Engineer: A methionine sits between a proline and an aspartate in a loop of our target, a PilZ domain-containing protein from Bacillaceae. The binder facing it is a nanobody.

The target sequence is: MRYKREEAFRFQFRTPLEATVKIIHLNRKKQETPSFPAAIMDISPNGTKFKSPMDIAIDENQYLMEISFNLDEKSIRMLGEPVWKKSVGSHSIYGFNGLEDEQTRCEIIQALKEYSKKLYHDLKTKQ

The starting nanobody is: EVQLVESGGGLVQAGGSLRLSCVASGITISNKTMAWYRQPPGNERDWVATINSRGTSYADSVKGRFTVSRDNAKNTLYLQMNSLEPEDTATYYCWDLQDQIWGQGTLVTVSS

Predicted complex (target, then binder):
Amino acid sequence: MRYKREEAFRFQFRTPLEATVKIIHLNRKKQETPSFPAAIMDISPNGTKFKSPMDIAIDENQYLMEISFNLDEKSIRMLGEPVWKKSVGSHSIYGFNGLEDEQTRCEIIQALKEYSKKLYHDLKTKQ
Amino acid sequence: EVQLVESGGGLVQAGGSLRLSCVASGITISNKTMAWYRQPPGNERDWVATINSRGTSYADSVKGRFTVSRDNAKNTLYLQMNSLEPEDTATYYCWDLQDQIWGQGTLVTVSS
Repeated sequence: MRYKREEAFRFQFRTPLEATVKIIHLNRKKQETPSFPAAIMDISPNGTKFKSPMDIAIDENQYLMEISFNLDEKSIRMLGEPVWKKSVGSHSIYGFNGLEDEQTRCEIIQALKEYSKKLYHDLKTKQ
Repeated sequence: EVQLVESGGGLVQAGGSLRLSCVASGITISNKTMAWYRQPPGNERDWVATINSRGTSYADSVKGRFTVSRDNAKNTLYLQMNSLEPEDTATYYCWDLQDQIWGQGTLVTVSS
């Protein structure tokens, strides 16, 4: 019997983490668009929940997107798809599923561990 | 034919104001998500402001100084820029998310 463990935890940010999103494909066609702003509310190795002022018609179109952000000065890029949307005032909240990419998963796990360690240390040493 | 045409750019002294216009033809923009982007010399395009059917939002660097609005009767998007700073120097573009359309841009130069 093979036993496999998957990192299935989700990290929630007290203050949403600044990020940018770029549309890579629209309806399976390559698109090269400038980024637009987002803020990551939570993250796991498999995806994020992010908010953005951009109202994207995810029910009508297929999007492949790249979300980019820095954790503890490490730059991370996750390719994935928006899978649900909730409108809140002038912003929308998106559920974002990352594509299967073990390297990106490992990078996110490591970066979150380092970020959590530094956050805890900074809070203890604040005067 | 679908076009977005920006205008209103120019040279202005720091502390001054400009209003940019983006006139749409071939499409109606009244209920769409529209955005302003800017490209400083030698840099990539940066997001400035967004307007959709429910409201507006702004990049931190322009919050309180810039206001995006639209006039549905004229099918026109506006960017009111006040208290301009040299760092605001850029080519300004309007963008239609749904139709994936850009204007040609209008240059704003802010002198110190």

How do they meet?

Analyst: All structures and binding outcomes here are computational estimates, and none has been measured. Numbering runs sequentially along each chain, without an antibody scheme. That methionine is target M54, and the binder's T50, W95 and L97 rest against it. Binder W47 and S57 lie against the neighbouring target P53, whose backbone hydrogen-bonds to binder N52. Framework residues Y37, R45 and W102 gather around target P34.

Engineer: What happens with N52F/S57N, in the binder's CDR2?

Analyst: Predicted affinity is far lower. Both original residues engage target P53, and the candidate has no reliable placement. Phenylalanine cannot make asparagine's side-chain hydrogen bond, which may matter, but the effects of the two changes cannot be separated.

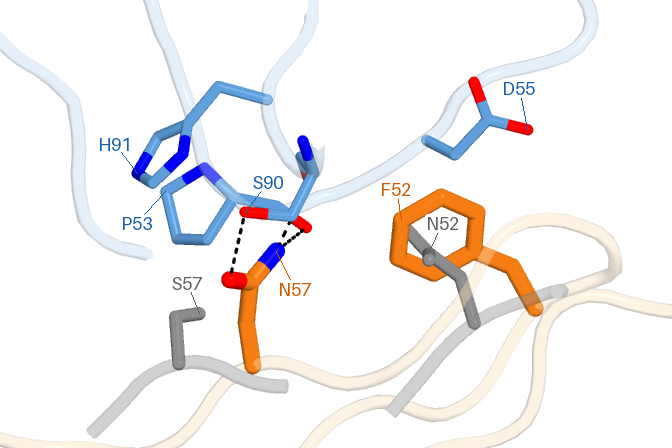
Binder N52F/S57N near target P53, D55, S90 and H91, with old side chains gray, new ones orange and target residues blue. Each close-up shows one of several predicted models, with close polar atoms joined by dashes; the text goes by what most predictions agree on, which may be fewer bonds.

Engineer: And T56S/S57R, in the same loop?

Analyst: It is predicted to bind worse than the starting baseline. Binder T56 only grazes target S90, while S57 sits against target P53. A long, charged arginine may fit poorly there, though the new arrangement is too uncertain to tell.

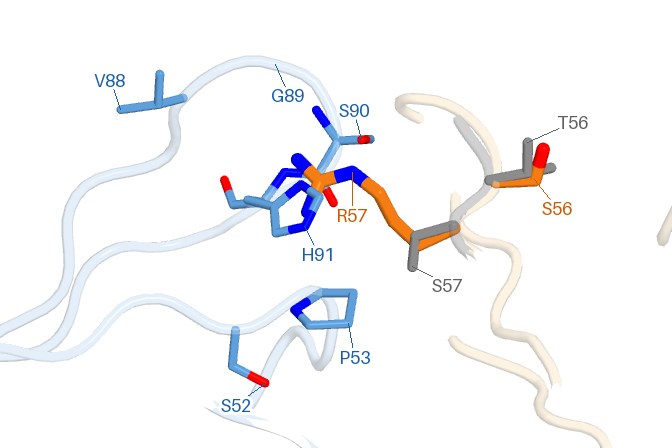
Binder T56S/S57R laid onto the earlier pose, near target P53, G89, S90 and H91.

Engineer: How does G55Q fare alone?

Analyst: The modelled interaction gets weaker. This CDR2 glycine lightly brushes target S90, and the glutamine version cannot be placed with confidence. Glycine allows tight turns and takes little room, so a side chain could strain or crowd the loop.

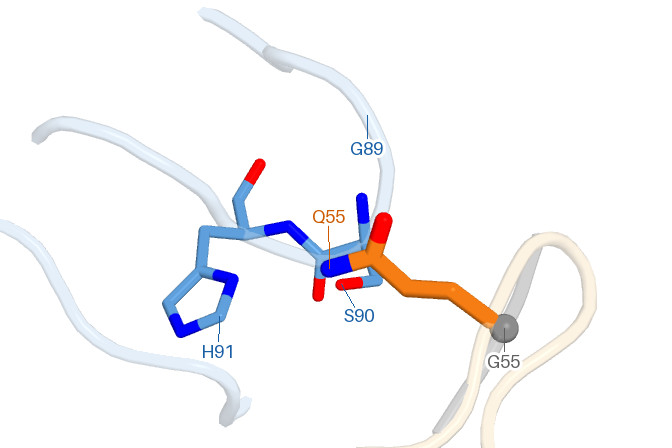
Binder G55Q laid onto the earlier pose, beside target G89, S90 and H91.

Engineer: What about T33D/G55E, which brings in CDR1?

Analyst: That candidate is inferior by the score. The binder's T33 starts at the fringe of target M54 and D55, and no dependable pose emerges afterwards. An aspartate could repel target D55, but losing the binder's glycine is also a plausible cause.

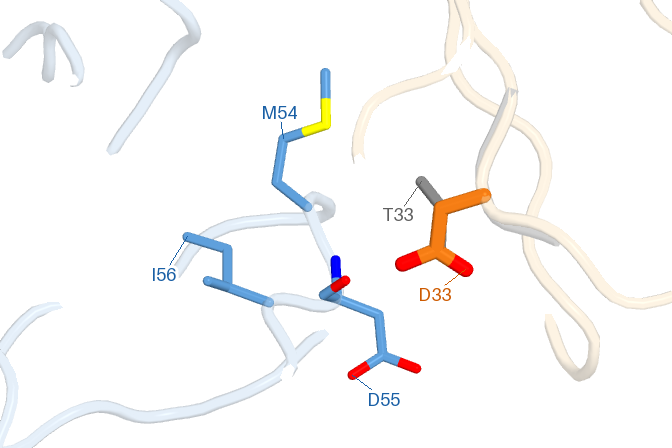
Binder T33D laid onto the earlier pose, with target M54, D55 and I56.

Engineer: Suppose the pair is T33M/T56G.

Analyst: Predicted affinity is lower, so the starting design remains the baseline. Methionine adds nonpolar length in CDR1, and glycine adds flexibility in CDR2. Both threonines make only marginal contact and the new geometry is uncertain, so the contacts don't explain the loss.

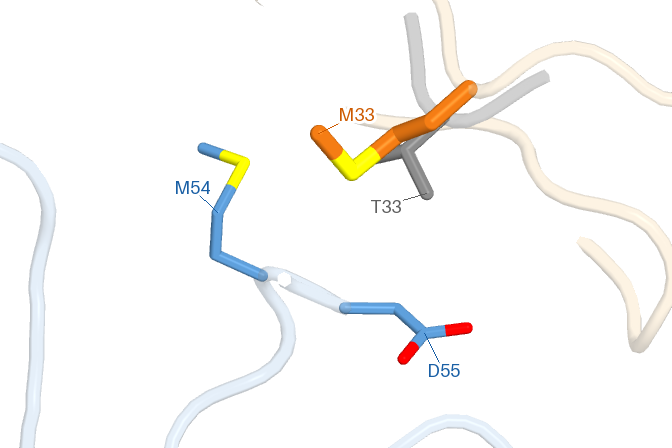
Binder T33M beside target M54 and D55.

Engineer: What does T50V/L97F do, across CDR2 and CDR3?

Analyst: The modelled interaction gets far stronger, and this becomes the baseline. Valine replaces threonine's hydroxyl with a methyl, keeping target M54 and adding P53. Phenylalanine keeps leucine's contacts with target M54 and I56 and also reaches I23, F36 and D55. Elsewhere, binder T33 settles against target M54 and binder W95 against target P34, while binder W47 and Q100 lose their packing on target P53 and L26, respectively. Fuller coverage of a largely hydrophobic patch probably helps, though neither change can take the credit alone.

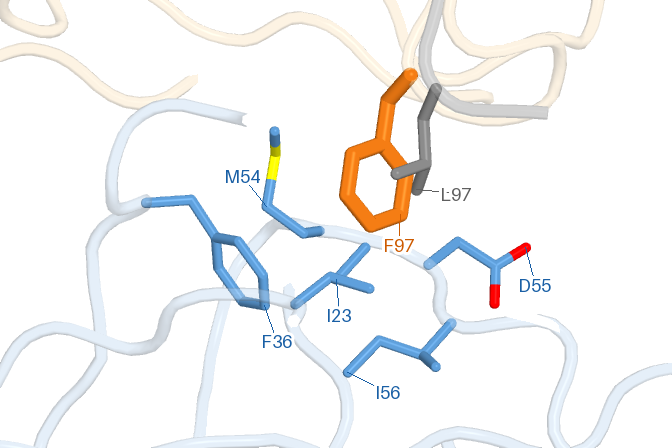
Binder L97F among target I23, F36, M54, D55 and I56.

Engineer: From there, how does F97Q/Q100R in CDR3 compare?

Analyst: It is predicted to bind far worse. Of the ring's target partners, glutamine retains only M54. Arginine leans on target L26, which binder Q100 merely skims, but binder W95 loses target T33 and M54. Thinner nonpolar packing is a possible cause.

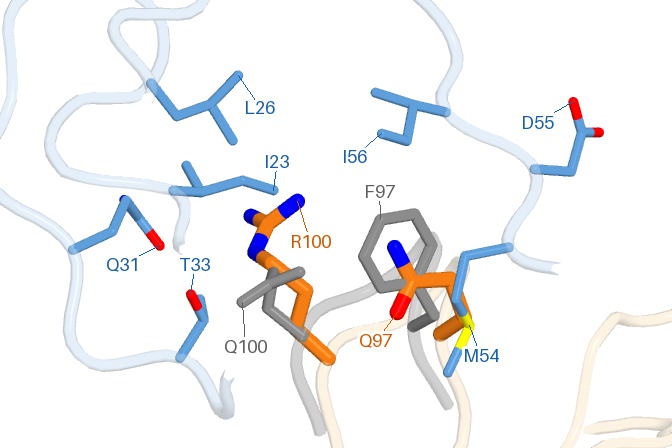
Binder F97Q/Q100R with target I23, L26, Q31, M54 and I56.

Engineer: And F97Y/Q100L at those same positions?

Analyst: Predicted affinity is much lower. Tyrosine holds target I23 and F36 but gives up M54, D55 and I56, and binder W95 also leaves target M54. Leucine meets target L26 and Q31, binder W47 gains target M54, and binder R54 forms a salt bridge with target D55. Those additions apparently fail to offset CDR3's lost contact with the methionine loop.

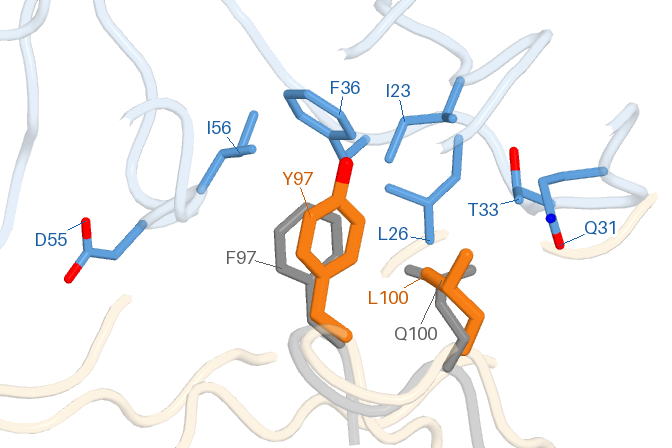
Binder F97Y/Q100L with target I23, L26, Q31, F36 and I56.

Engineer: What does Q100R do by itself?

Analyst: It is far inferior by the score. Binder Q100 has only glancing contact with target I23, L26, Q31 and T33, yet arginine leaves the complex without a trustworthy pose. Its size or charge may be unwelcome, but the contacts don't establish why.

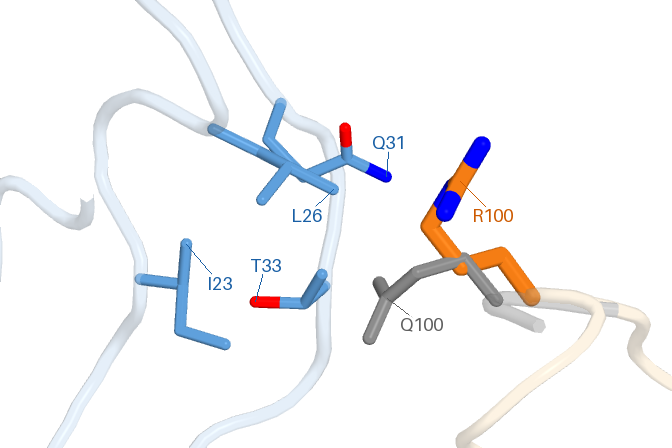
Binder Q100R near target I23, L26, Q31 and T33.

Engineer: And F97Q by itself?

Analyst: The modelled interaction gets much weaker. Glutamine stays against target M54 and I56 and hydrogen-bonds to Y63, but loses I23, F36 and D55. Binder Q100 regains target L26, while binder W95 loses target P34. In this setting, the polar bond seems a poor exchange for the ring's packing.

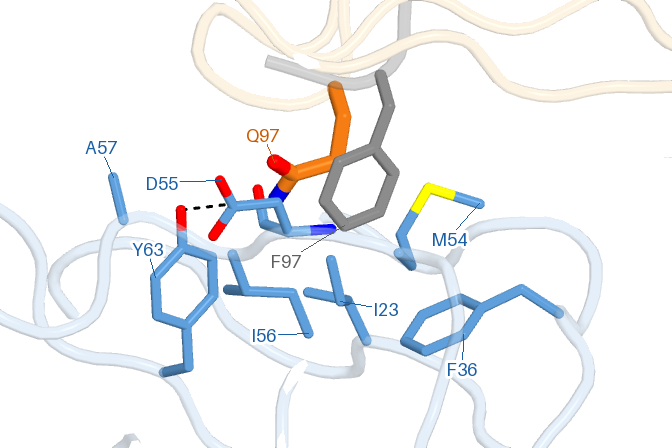
Binder F97Q among target I23, F36, M54, I56 and Y63.

Engineer: How about F97H?

Analyst: It too is predicted to bind far worse than the baseline. Histidine touches target F36 and M54 and hydrogen-bonds to the D55 backbone, but no longer packs against I23 or I56. Binder W95 loses target M54 as well. The smaller, more polar ring probably covers the patch less well.

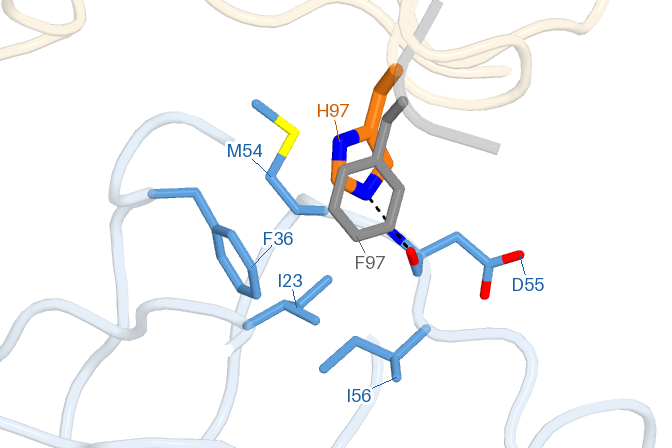
Binder F97H among target I23, F36, M54, D55 and I56.

Engineer: What comes of R54N/F97Q, in CDR2 and CDR3?

Analyst: Predicted affinity is higher, and both changes enter the baseline. Binder R54 lies against target G89 and S90 and bonds to the G89 backbone, whereas asparagine only grazes S87 and G89. Binder Q97 rests on target I56 and hydrogen-bonds to Y63 and the A57 backbone. Binder T33 trades target M54 for packing and a backbone hydrogen bond at D55. Binder W47 recovers target P53, and binder W95 loses target P34.

Since F97Q alone is far inferior by the score, R54N makes the difference when glutamine is present. Perhaps the shorter, neutral residue lets the nanobody settle where glutamine's polar end is better satisfied. Its effect alongside phenylalanine is unknown.

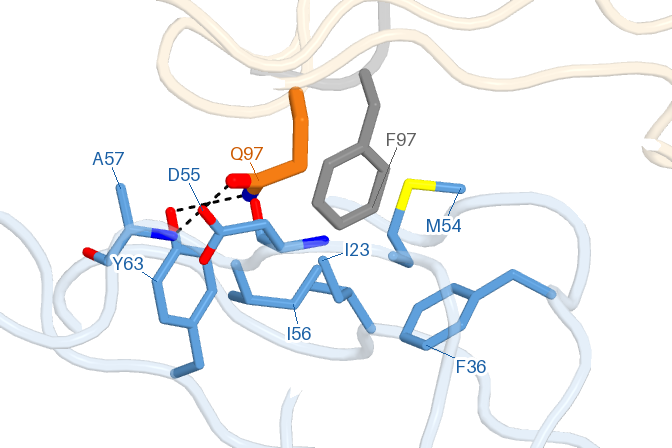
Binder F97Q with target M54, D55, I56, A57 and Y63.

Engineer: On that baseline, what about N54D/D99N?

Analyst: The candidate is far inferior by the score, with no convincing placement. Aspartate puts a negative charge where binder N54 skims target S87 and G89, while D99, in CDR3, has no consistent target partner. Either charge change could be responsible.

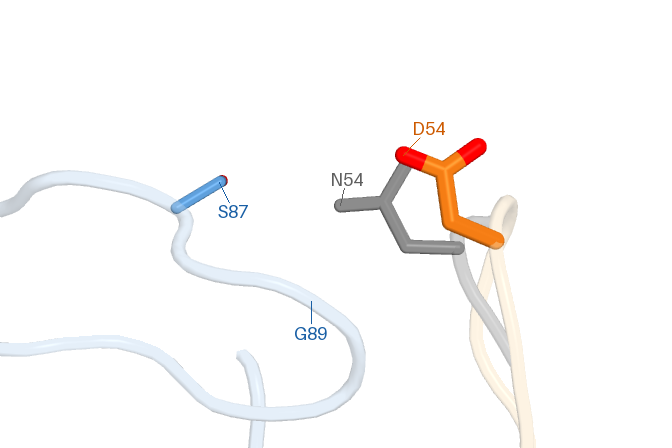
Binder N54D laid onto the earlier pose, beside target S87 and G89.

Engineer: How does G55T/D99Y turn out?

Analyst: The modelled interaction gets weaker. Threonine sits more fully against target S90 than glycine does, tyrosine finds no steady partner, and a backbone hydrogen bond between binder Q100 and target Q31 disappears. The result fits a preference for glycine at binder position 55, without isolating it.

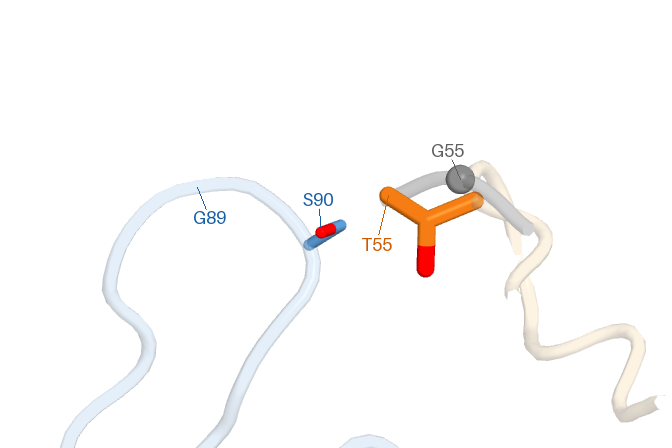
Binder G55T beside target G89 and S90.

Engineer: What is the outcome for N52K/S57R?

Analyst: Predicted affinity is far lower. In the baseline, binder N52 bonds to the target's P53 backbone and touches D55, while binder S57 rests on that proline. The replacements cannot be reliably positioned. Despite the nearby target aspartate, two long, positive side chains may be too much for this space.

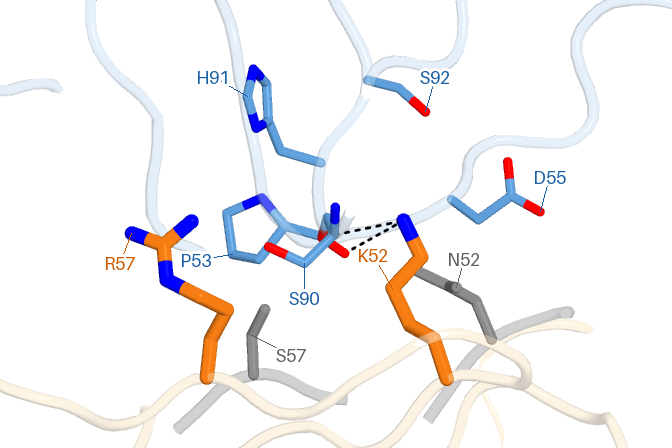
Binder N52K/S57R near target P53, D55, S90, H91 and S92.

Engineer: And V50Y/W95Y, in CDR2 and CDR3?

Analyst: It is predicted to bind much worse, and its pose is unresolved. Binder V50 covers target P53 and M54, and binder W95 covers target T33 and M54. Tyrosine might crowd the first position or supply too little nonpolar surface at the second.

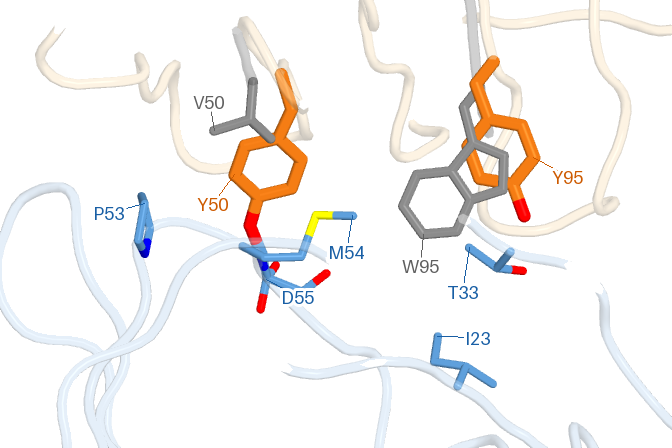
Binder V50Y/W95Y with target I23, T33, P53, M54 and D55.

Engineer: What does T33Q do in the binder's CDR1?

Analyst: The modelled interaction gets stronger, and the change is kept. Glutamine preserves threonine's packing and backbone hydrogen bond at target D55 and also reaches M54. Binder W47 gains target F36 and M54, and binder N54 gains target S90. In exchange, binder N52 leaves target D55, and the hydrogen bonds from binder Q97 to target A57 and binder Q100 to target Q31 are lost. The longer side chain plausibly lets one residue both bond to the loop and lie along its methionine.

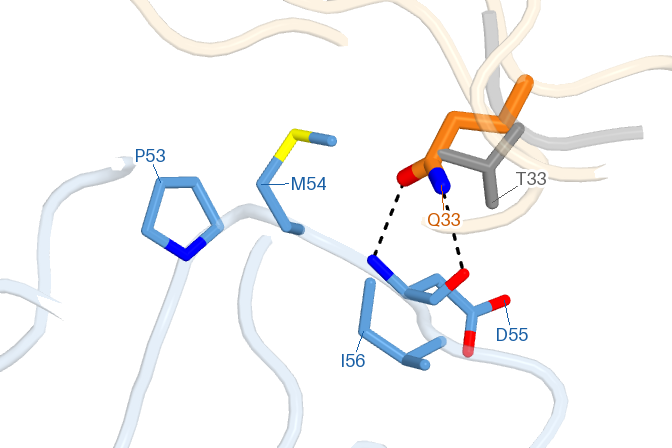
Binder T33Q beside target P53, M54, D55 and I56.

Engineer: Which design is best overall?

Analyst: The one carrying T33Q/T50V/R54N/L97Q. Its predicted affinity is far higher than the start's, and its interface is modelled with confidence.

Its sequence is: EVQLVESGGGLVQAGGSLRLSCVASGITISNKQMAWYRQPPGNERDWVAVINSNGTSYADSVKGRFTVSRDNAKNTLYLQMNSLEPEDTATYYCWDQQDQIWGQGTLVTVSS

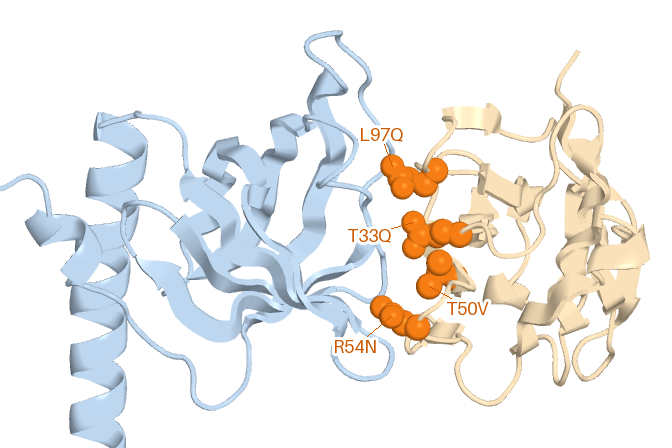
The whole final complex, with the target pale blue, the binder pale orange and side chains that differ from the start as orange spheres.

Engineer: So what does this target want from a binder?

Analyst: The predictions favor nonpolar cover for target P53 and M54, supplied here by a compact V50 and an aromatic W47, with a small S57 alongside. They also favor neutral amides along that loop, with binder Q33 bonding to the target's D55 backbone and binder N52 to its P53 backbone. Binder N54 ends up hydrogen-bonded to target S87, S92 and the H91 backbone.

Binder position 97 faces target M54 and I56, and its preference depends on context. Phenylalanine leads while the binder has R54, but glutamine paired with N54 is superior by the score. Binder W95 covers target T33, and framework Y37, R45 and W102 surround target P34, although no candidate tests those framework positions.

The predictions argue against replacing binder G55 or putting arginine at position 100. With less certainty, because the changes come in pairs, they disfavor bulky residues at 50, 52 and 57 and aspartate at 33 or 54. They also favor judging CDR2 and CDR3 together, since a change that lowers predicted affinity alone can belong to a pair that raises it.